Side-chain changes in a minibinder against a tetratricopeptide repeat protein

The target was a tetratricopeptide repeat protein from Pseudomonadota.

Target sequence: QDDFEAVKWFRKAAEQGYAEAKFNLGLMYSKGRGVKQDDFEAVKWFRKAAEQGYAEAKFNLGLMYSKGRGVKQDDFEA

Starting sequence of the 74-residue minibinder: MSREEFRKRLYEIAREMAREAFKKGKYSLDISKEEFRERMKKRGLPVDDPLLGYYYHSFKLYFRDEIERLKAEQ

Here is the predicted structure of the unmutated complex.
Amino acid sequence: QDDFEAVKWFRKAAEQGYAEAKFNLGLMYSKGRGVKQDDFEAVKWFRKAAEQGYAEAKFNLGLMYSKGRGVKQDDFEA
Amino acid sequence: MSREEFRKRLYEIAREMAREAFKKGKYSLDISKEEFRERMKKRGLPVDDPLLGYYYHSFKLYFRDEIERLKAEQ
Repeated sequence: QDDFEAVKWFRKAAEQGYAEAKFNLGLMYSKGRGVKQDDFEAVKWFRKAAEQGYAEAKFNLGLMYSKGRGVKQDDFEA
Repeated sequence: MSREEFRKRLYEIAREMAREAFKKGKYSLDISKEEFRERMKKRGLPVDDPLLGYYYHSFKLYFRDEIERLKAEQ
């Protein structure tokens, strides 16, 4: 459906280095839109966007850590 | 216009359209990619390939997220 197409375009742009696309792709994984829901994939993409200075990705990454989503239990952050 | 400013304006237009649609009880955006392109051009936001598909789908995501936010406020 439309979510599947959105993921395809977000992935293309993310592979070209667009930080907001990496963030959008992370959102799709965190919500299971157009892809199977996967918190680990979401964190991976949020981290990539945050490394480029994308503020929304930094915030969402922090939320994932605080909730223990998509991270190992032994990670240094709560 | 910077990319960030372009995206911000695109996001604001999507929210505006979502709020208008919500008032009419409509919760989906039913426009083609070409119709999106034409509407953005009229708003001073021309967009063409290779980024047309990306912005089109970003726009629809922004619209849907705003609809969901408005439903939660009901």

All structures and effects described here were predicted by computation rather than measured.

The first variant, with histidine in place of the binder's Arg3 and glutamate in place of both Tyr54 and His57, was a poorer predicted binder than the starting design. Neither could be placed reliably on the target, so no contacts explained the difference. The starting design remained the baseline, the best design so far and the one on which further changes were made.

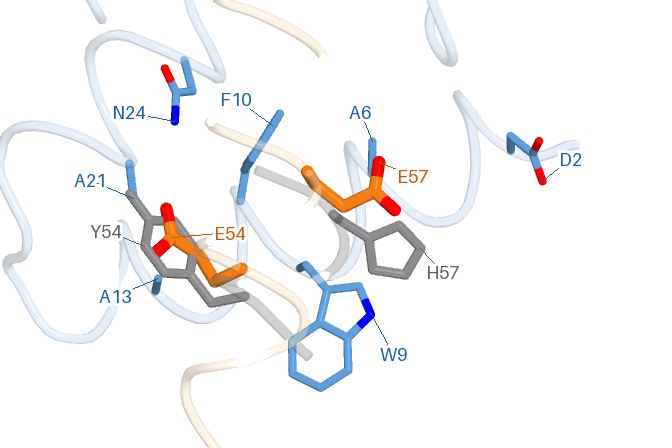
Glutamate in place of binder Tyr54 and His57, with old side chains in gray, new ones in orange and target residues, including Trp9 and Phe10, in blue. Throughout, dashed lines are the polar contacts of just the one model drawn; the text counts only contacts that most of the models share.

Histidine in place of Arg3, in the binder's first helix, together with valine in place of Leu61, in its third, was expected to give a weaker binder. The binding geometry was still uncertain, leaving the cause unclear, and neither change was kept.

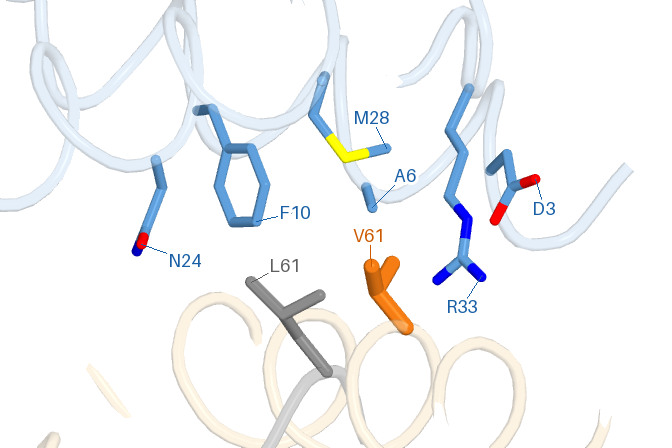
Valine in place of binder Leu61, with target Phe10, Asn24 and Met28.

With glutamine in place of both Leu51 and Glu68 in the third helix, predicted binding was essentially unchanged. This variant also lacked a dependable position on the target, and the baseline stood.

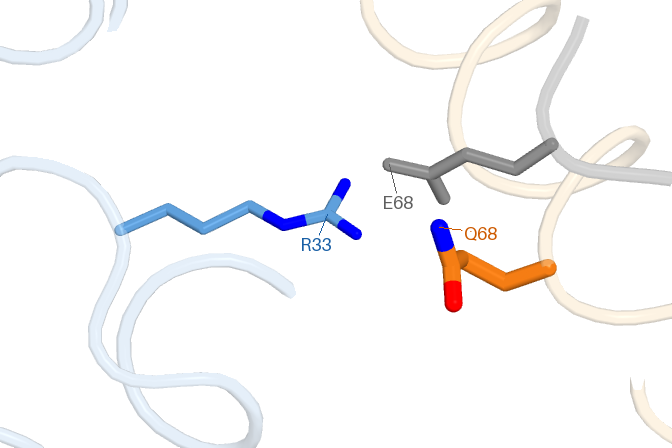
Glutamine in place of binder Glu68, with target Arg33.

A variant carrying lysine in place of Gly53, leucine in place of Tyr54 and glutamate in place of Ser58 was a poorer predicted binder and was set aside. It added two charges to a short stretch of the third helix, but without a reliable complex their effect could not be judged.

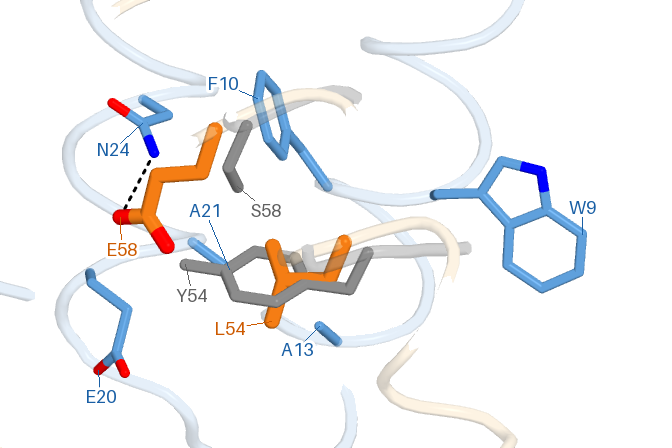
Leucine in place of binder Tyr54 and glutamate in place of Ser58, with target Phe10, Glu20 and Asn24.

With phenylalanine in place of Tyr54 and arginine in place of His57, the design was expected to be a stronger binder, and a well-defined complex emerged. Binder Phe54 lay against target Phe10, Ala13, Glu20 and Ala21, while Arg57, a helical turn away, rested on target Ala6, Trp9 and Phe10. Removing the tyrosine hydroxyl may have suited this largely nonpolar patch, although the variant did not separate the two changes. Both entered the baseline.

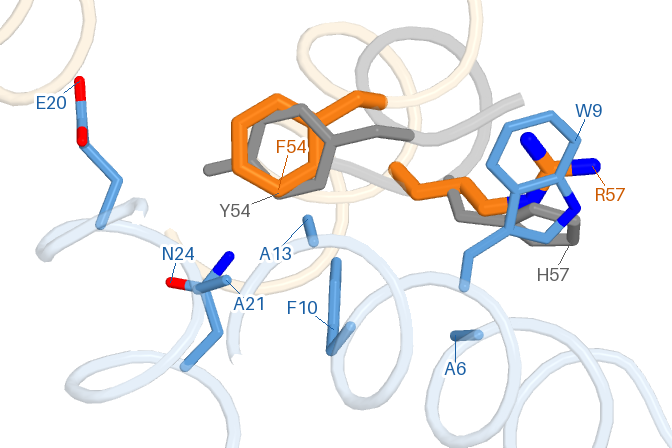
Phenylalanine in place of binder Tyr54 and arginine in place of His57, with target Trp9, Phe10, Ala13 and Ala21.

Lysine in place of Arg57, isoleucine in place of Ser58 and serine in place of Lys60 made a much poorer predicted binder, which was discarded. In the baseline, besides the packing of Arg57, binder Ser58 had formed a hydrogen bond with target Asn24, and Lys60 a salt bridge with target Asp2. Isoleucine has no hydroxyl and serine no charge, so losing these polar links may explain why the complex was no longer well defined.

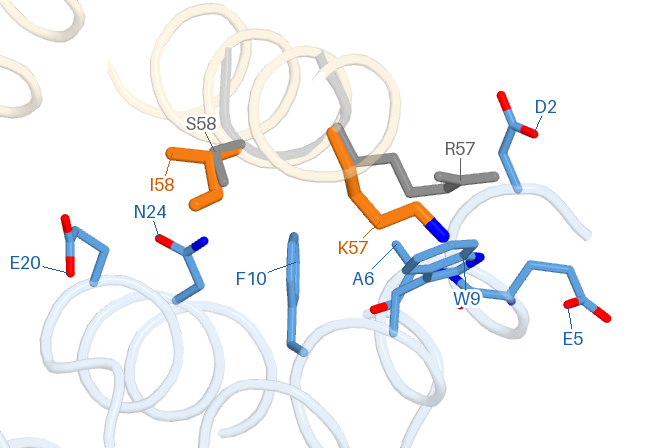
Lysine in place of binder Arg57 and isoleucine in place of Ser58, overlaid on the baseline complex with target Trp9, Phe10 and Asn24.

The next variant had histidine in place of Tyr11, asparagine in place of Asp65 and leucine in place of Glu68, and was expected to be a far weaker binder. Binder Tyr11 had lain against target Phe23 and Glu56, Asp65 had grazed target Leu27 and Lys31, and Glu68 had formed salt bridges with target Lys31 and Arg33. Removing two acids opposite these basic residues was one plausible cause. The variant could not be positioned with confidence and was dropped.

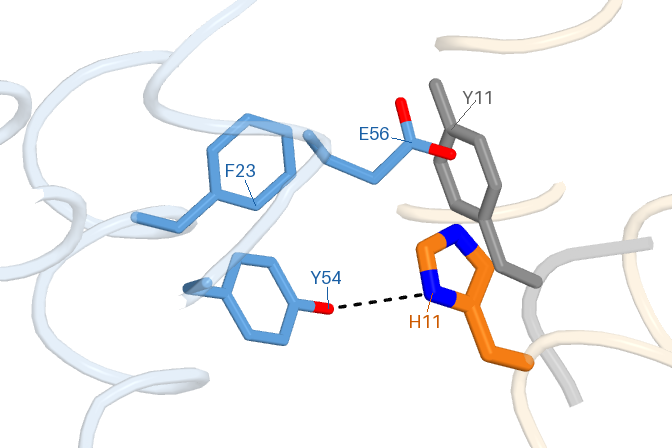
Histidine in place of binder Tyr11, with target Phe23, Tyr54 and Glu56.

Valine in place of Tyr55 and glutamate in place of Leu61 gave a much poorer predicted binder, with no reliable placement, and the baseline was retained. Binder Tyr55 had made a hydrogen bond to target Glu20, which valine could not supply. Leu61 had nestled among target Phe10, Asn24, Leu27, Met28 and Arg33, where burying a carboxylate beside nonpolar side chains would probably be costly.

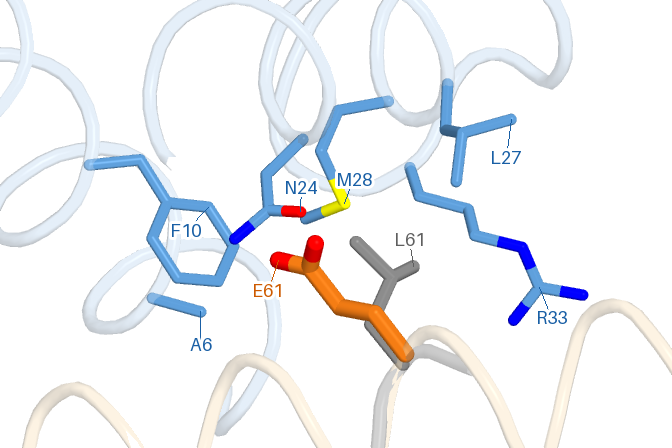
Glutamate in place of binder Leu61, overlaid on the baseline complex with target Phe10, Leu27 and Met28.

With tyrosine in place of Arg57 and lysine in place of Arg64, the design was expected to bind about as well as the baseline. Tyr57 kept the contacts with target Ala6, Trp9 and Phe10 and also reached Asp2 and Glu5. Lys64 stayed close to the like-charged target Arg33 but lost the salt bridge to target Asp3, and binder Tyr11, Tyr55 and Leu61 also gave up contacts. Gains and losses may have offset one another, and neither change was adopted.

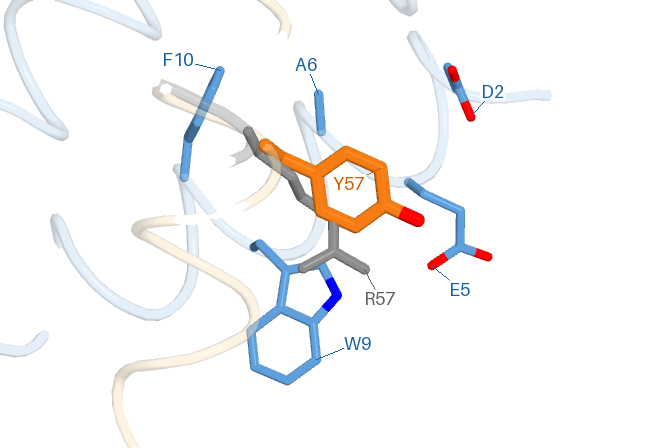
Tyrosine in place of binder Arg57, with target Asp2, Glu5, Trp9 and Phe10.

Histidine in place of Arg57, on its own, produced a comparable predicted binder and left the baseline as it was. His57 covered target Glu5 as well as Ala6, Trp9 and Phe10, while some contacts elsewhere lapsed, including that of binder Tyr62 with target Phe23. Because this variant differed from the starting design only by Phe54, it pointed to the phenylalanine as the source of the earlier gain.

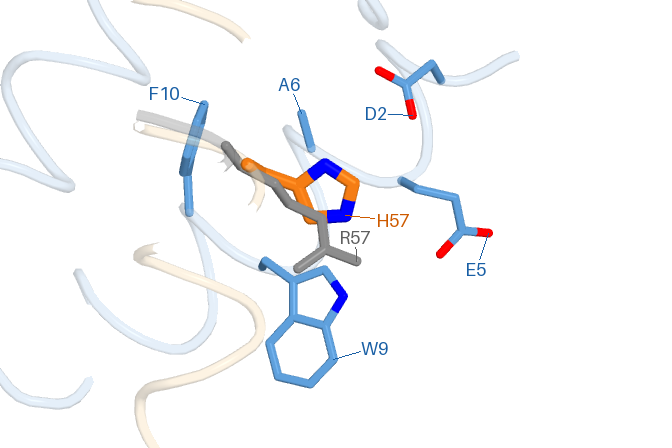
Histidine in place of binder Arg57, with target Glu5, Ala6, Trp9 and Phe10.

With histidine in place of both Arg7 and Arg57, the design was expected to be a much stronger binder. His57 made the same contacts as in the preceding variant, where it had made little difference, so the gain was attributable to position 7, at least alongside His57. Binder Arg7 had touched the target's Glu20 and Tyr54, whereas His7 touched only Glu20. Binder Tyr55 also lost its hydrogen bond to target Glu20, and Tyr62 its contact with target Leu27. These contacts did not explain the improvement, although a shorter, mostly uncharged side chain may have been easier to accommodate. Both histidines were carried forward.

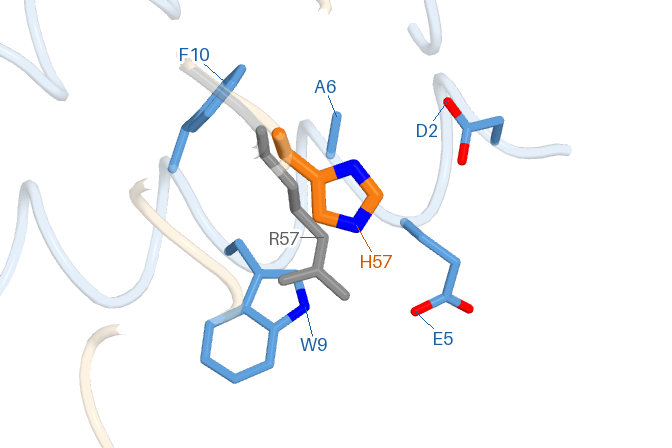
Histidine in place of binder Arg57 in the variant also changed at position 7, with target Glu5, Trp9 and Phe10.

Isoleucine in place of both Phe54 and Glu68, with phenylalanine in place of Ser58, yielded a far poorer predicted binder that was not kept. Its position on the target became uncertain. The changes removed the ring that had covered target Phe10, Ala13, Tyr18, Glu20 and Ala21, the hydroxyl bonded to target Asn24, and the acid paired with target Lys31 and Arg33. Any of these losses could have contributed.

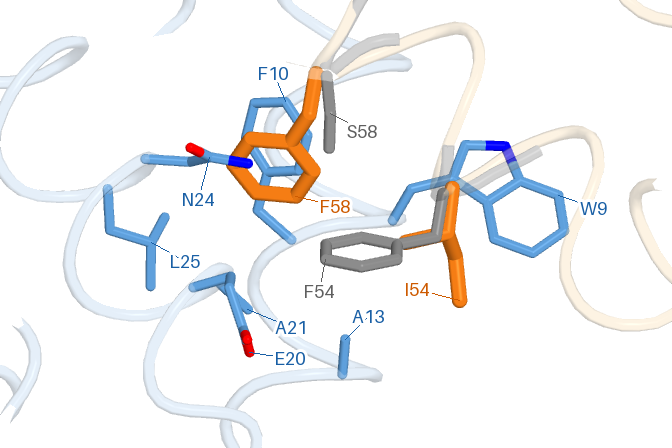
Isoleucine in place of binder Phe54 and phenylalanine in place of Ser58, overlaid on the baseline complex with target Phe10, Ala21 and Asn24.

A variant with only histidine in place of Arg3 was neither a better nor a poorer predicted binder. Both side chains leaned on target Tyr18, suggesting that either could serve this loop contact. Arg3 stayed in the baseline.

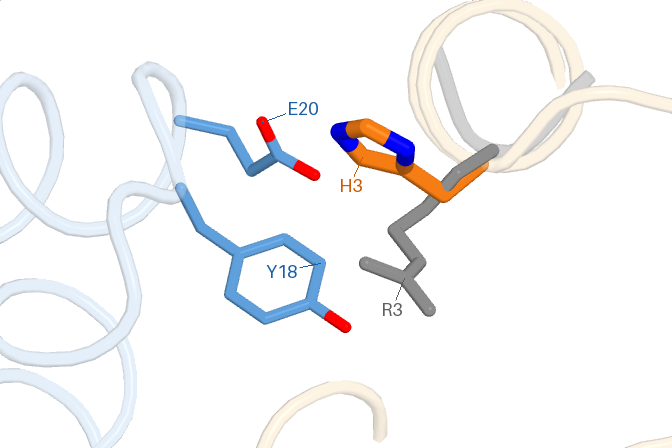
Histidine in place of binder Arg3, with target Tyr18 and Glu20.

Lysine in place of Tyr11 and valine in place of His57 were expected to make a much weaker binder, and were not retained. Binder Tyr11 had rested on target Glu56, and His57 on target Glu5, Ala6, Trp9 and Phe10, but the variant had no trustworthy binding geometry. Valine, short and branched, may have covered the target's aromatic rings poorly, though the lysine could equally have been responsible.

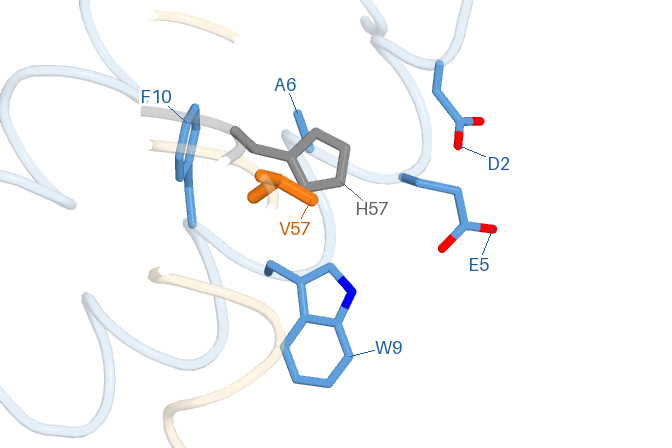
Valine in place of binder His57, with target Ala6, Trp9 and Phe10.

Tryptophan in place of His57 gave a poorer predicted binder. The larger ring preserved the contacts with target Glu5, Ala6, Trp9 and Phe10 and extended to Asp2, so lost contacts did not account for the result. It may have been too bulky to sit comfortably, and the baseline kept histidine.

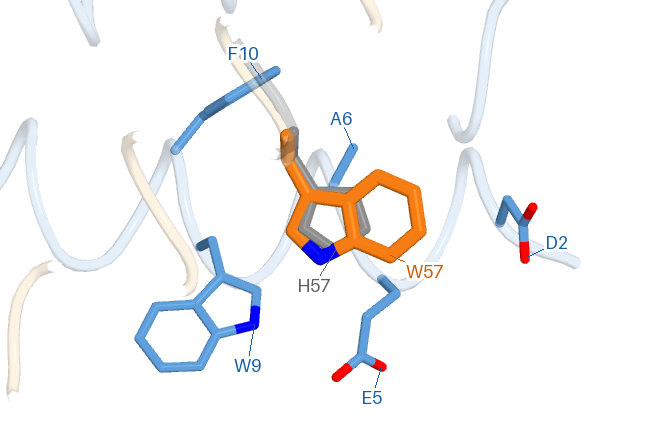
Tryptophan in place of binder His57, with target Asp2, Glu5, Trp9 and Phe10.

With leucine in place of Phe54 and valine in place of Asp65, expected binding strength stayed about level. Leu54 held on to target Phe10, Ala13 and Tyr18 but no longer reached Glu20 or Ala21, and Val65 merely brushed target Lys31, with which the aspartate had formed a salt bridge. Binder Tyr55 regained its hydrogen bond to target Glu20 and settled against it, perhaps in compensation. Neither change was kept, but an aromatic ring appeared not to be essential at position 54.

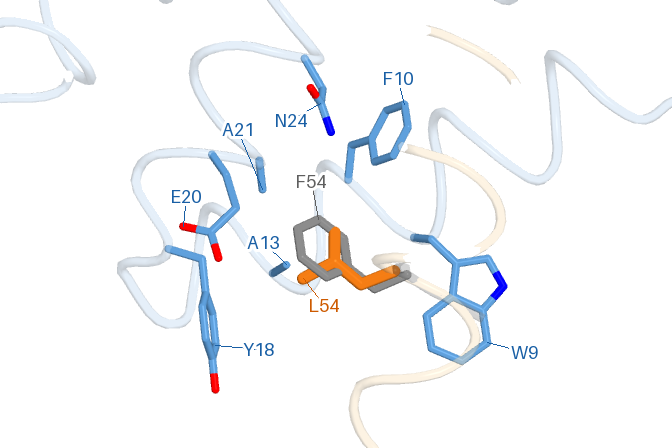
Leucine in place of binder Phe54, with target Phe10, Ala13, Tyr18 and Glu20.

Lysine in place of Pro50 made a better predicted binder, which became the baseline. Both residues had only glancing contact with target Trp9, and the new interaction appeared elsewhere, as a hydrogen bond from binder Tyr11 to target Glu56. The benefit may therefore have been indirect, with the removal of a rigid proline from the third helix letting the binder settle differently.

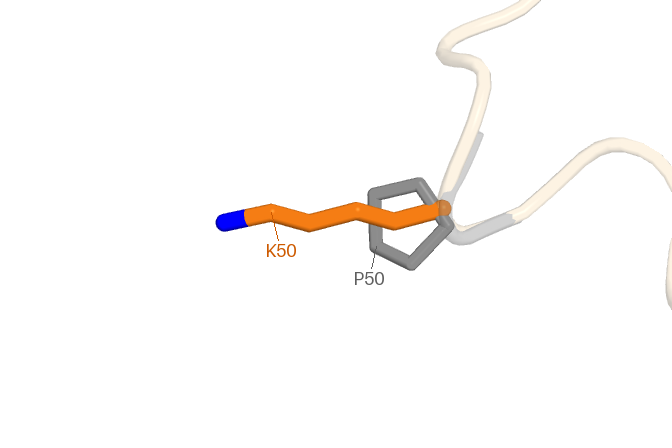
Lysine in place of binder Pro50, with no target residue near enough to be drawn.

A variant with tyrosine in place of Phe54 and alanine in place of Leu61 was expected to be a far weaker binder. It lost its defined placement and was discarded. Binder Phe54 had sat against target Phe10, Ala13, Glu20 and Ala21, and Leu61 against target Phe10, Asn24, Leu27 and Met28. The restored hydroxyl was probably unfavorable, as in the starting design, and alanine may have left the second site underfilled.

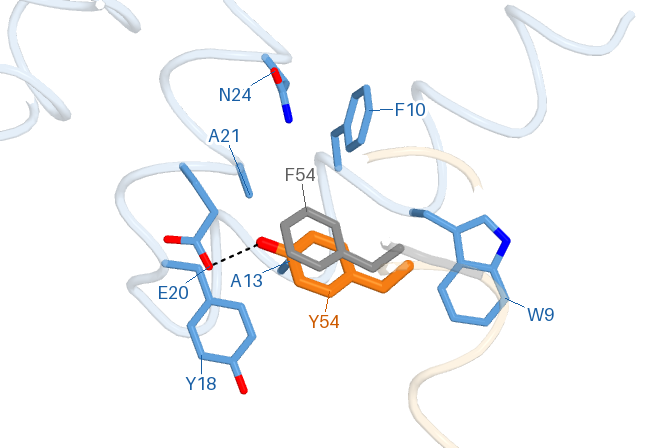
Tyrosine in place of binder Phe54, with target Phe10, Ala13, Glu20 and Ala21.

Serine in place of Glu4, methionine in place of His7 and leucine in place of Tyr11 together gave a better predicted binder, and all were kept. Ser4 lightly touched target Glu20, whereas Glu4 had had no consistent partner. Met7 stayed against target Glu20 but gave up the packing and hydrogen bond that His7 had by then made with the target's Tyr54. Leu11 stayed against target Glu56 without the tyrosine's hydrogen bond. Meanwhile, binder Arg15 gained a salt bridge to target Glu56, and Phe54 regained contact with target Tyr18. The first helix may have fitted better as a whole, but no single change could be credited.

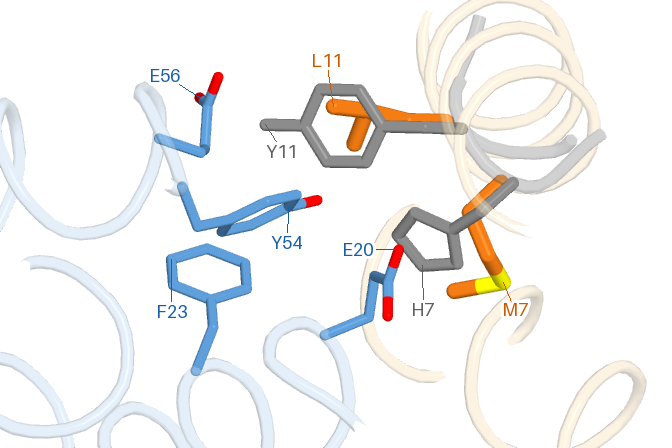
Methionine in place of binder His7 and leucine in place of Tyr11, with target Glu20, Phe23, Tyr54 and Glu56.

This variant was the best design overall, with a confidently modelled interface, and was expected to be a much stronger binder than the starting design. It differed from the start by Ser4, Met7, Leu11, Lys50 and Phe54, position 57 having returned to histidine.

Final sequence: MSRSEFMKRLLEIAREMAREAFKKGKYSLDISKEEFRERMKKRGLPVDDKLLGFYYHSFKLYFRDEIERLKAEQ

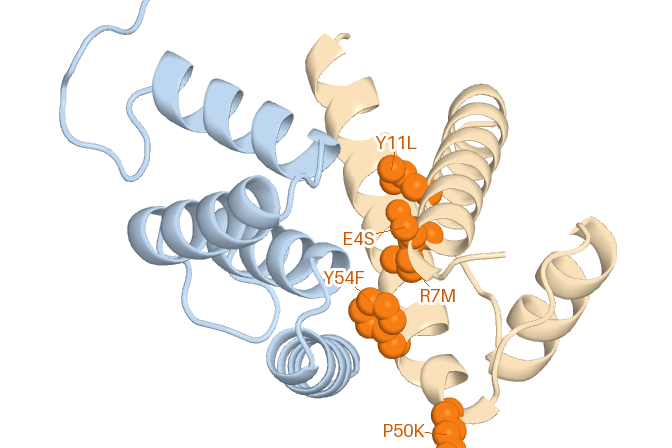
The whole final complex, with the target in pale blue, the binder in pale orange and side chains that differ from the start as orange spheres.

Taken together, the predictions favored a binder whose third helix laid nonpolar side chains around target Phe10. Binder position 54 was best supported as phenylalanine rather than tyrosine, with leucine tolerated in one combination. Leucine suited position 61, facing target Leu27 and Met28, and variants with valine, alanine or glutamate there all fared worse, though each carried another change. At position 57, over target Trp9, histidine and arginine were comparable and tyrosine was tolerated in a paired change. Tryptophan was disfavored there, and glutamate, lysine and valine appeared only in poorer combinations.

Around this core, the favored design matched the target's polar groups. Binder Ser58 and Tyr62 formed hydrogen bonds with target Asn24, the basic Lys60 and Arg64 paired with target Asp2 and Asp3, and the acidic Glu68 bridged target Lys31 and Arg33, while binder Asp65 seemed more dispensable. Combined changes suggested avoiding larger residues at position 58 and nonpolar ones at 68. In the first helix, binder Arg3 met target Tyr18 and Glu20, and Leu11 and Arg15 met target Glu56. The predictions preferred histidine to arginine at binder position 7, or methionine when accompanied by Ser4 and Leu11, and lysine to proline at position 50, at the margin of the interface.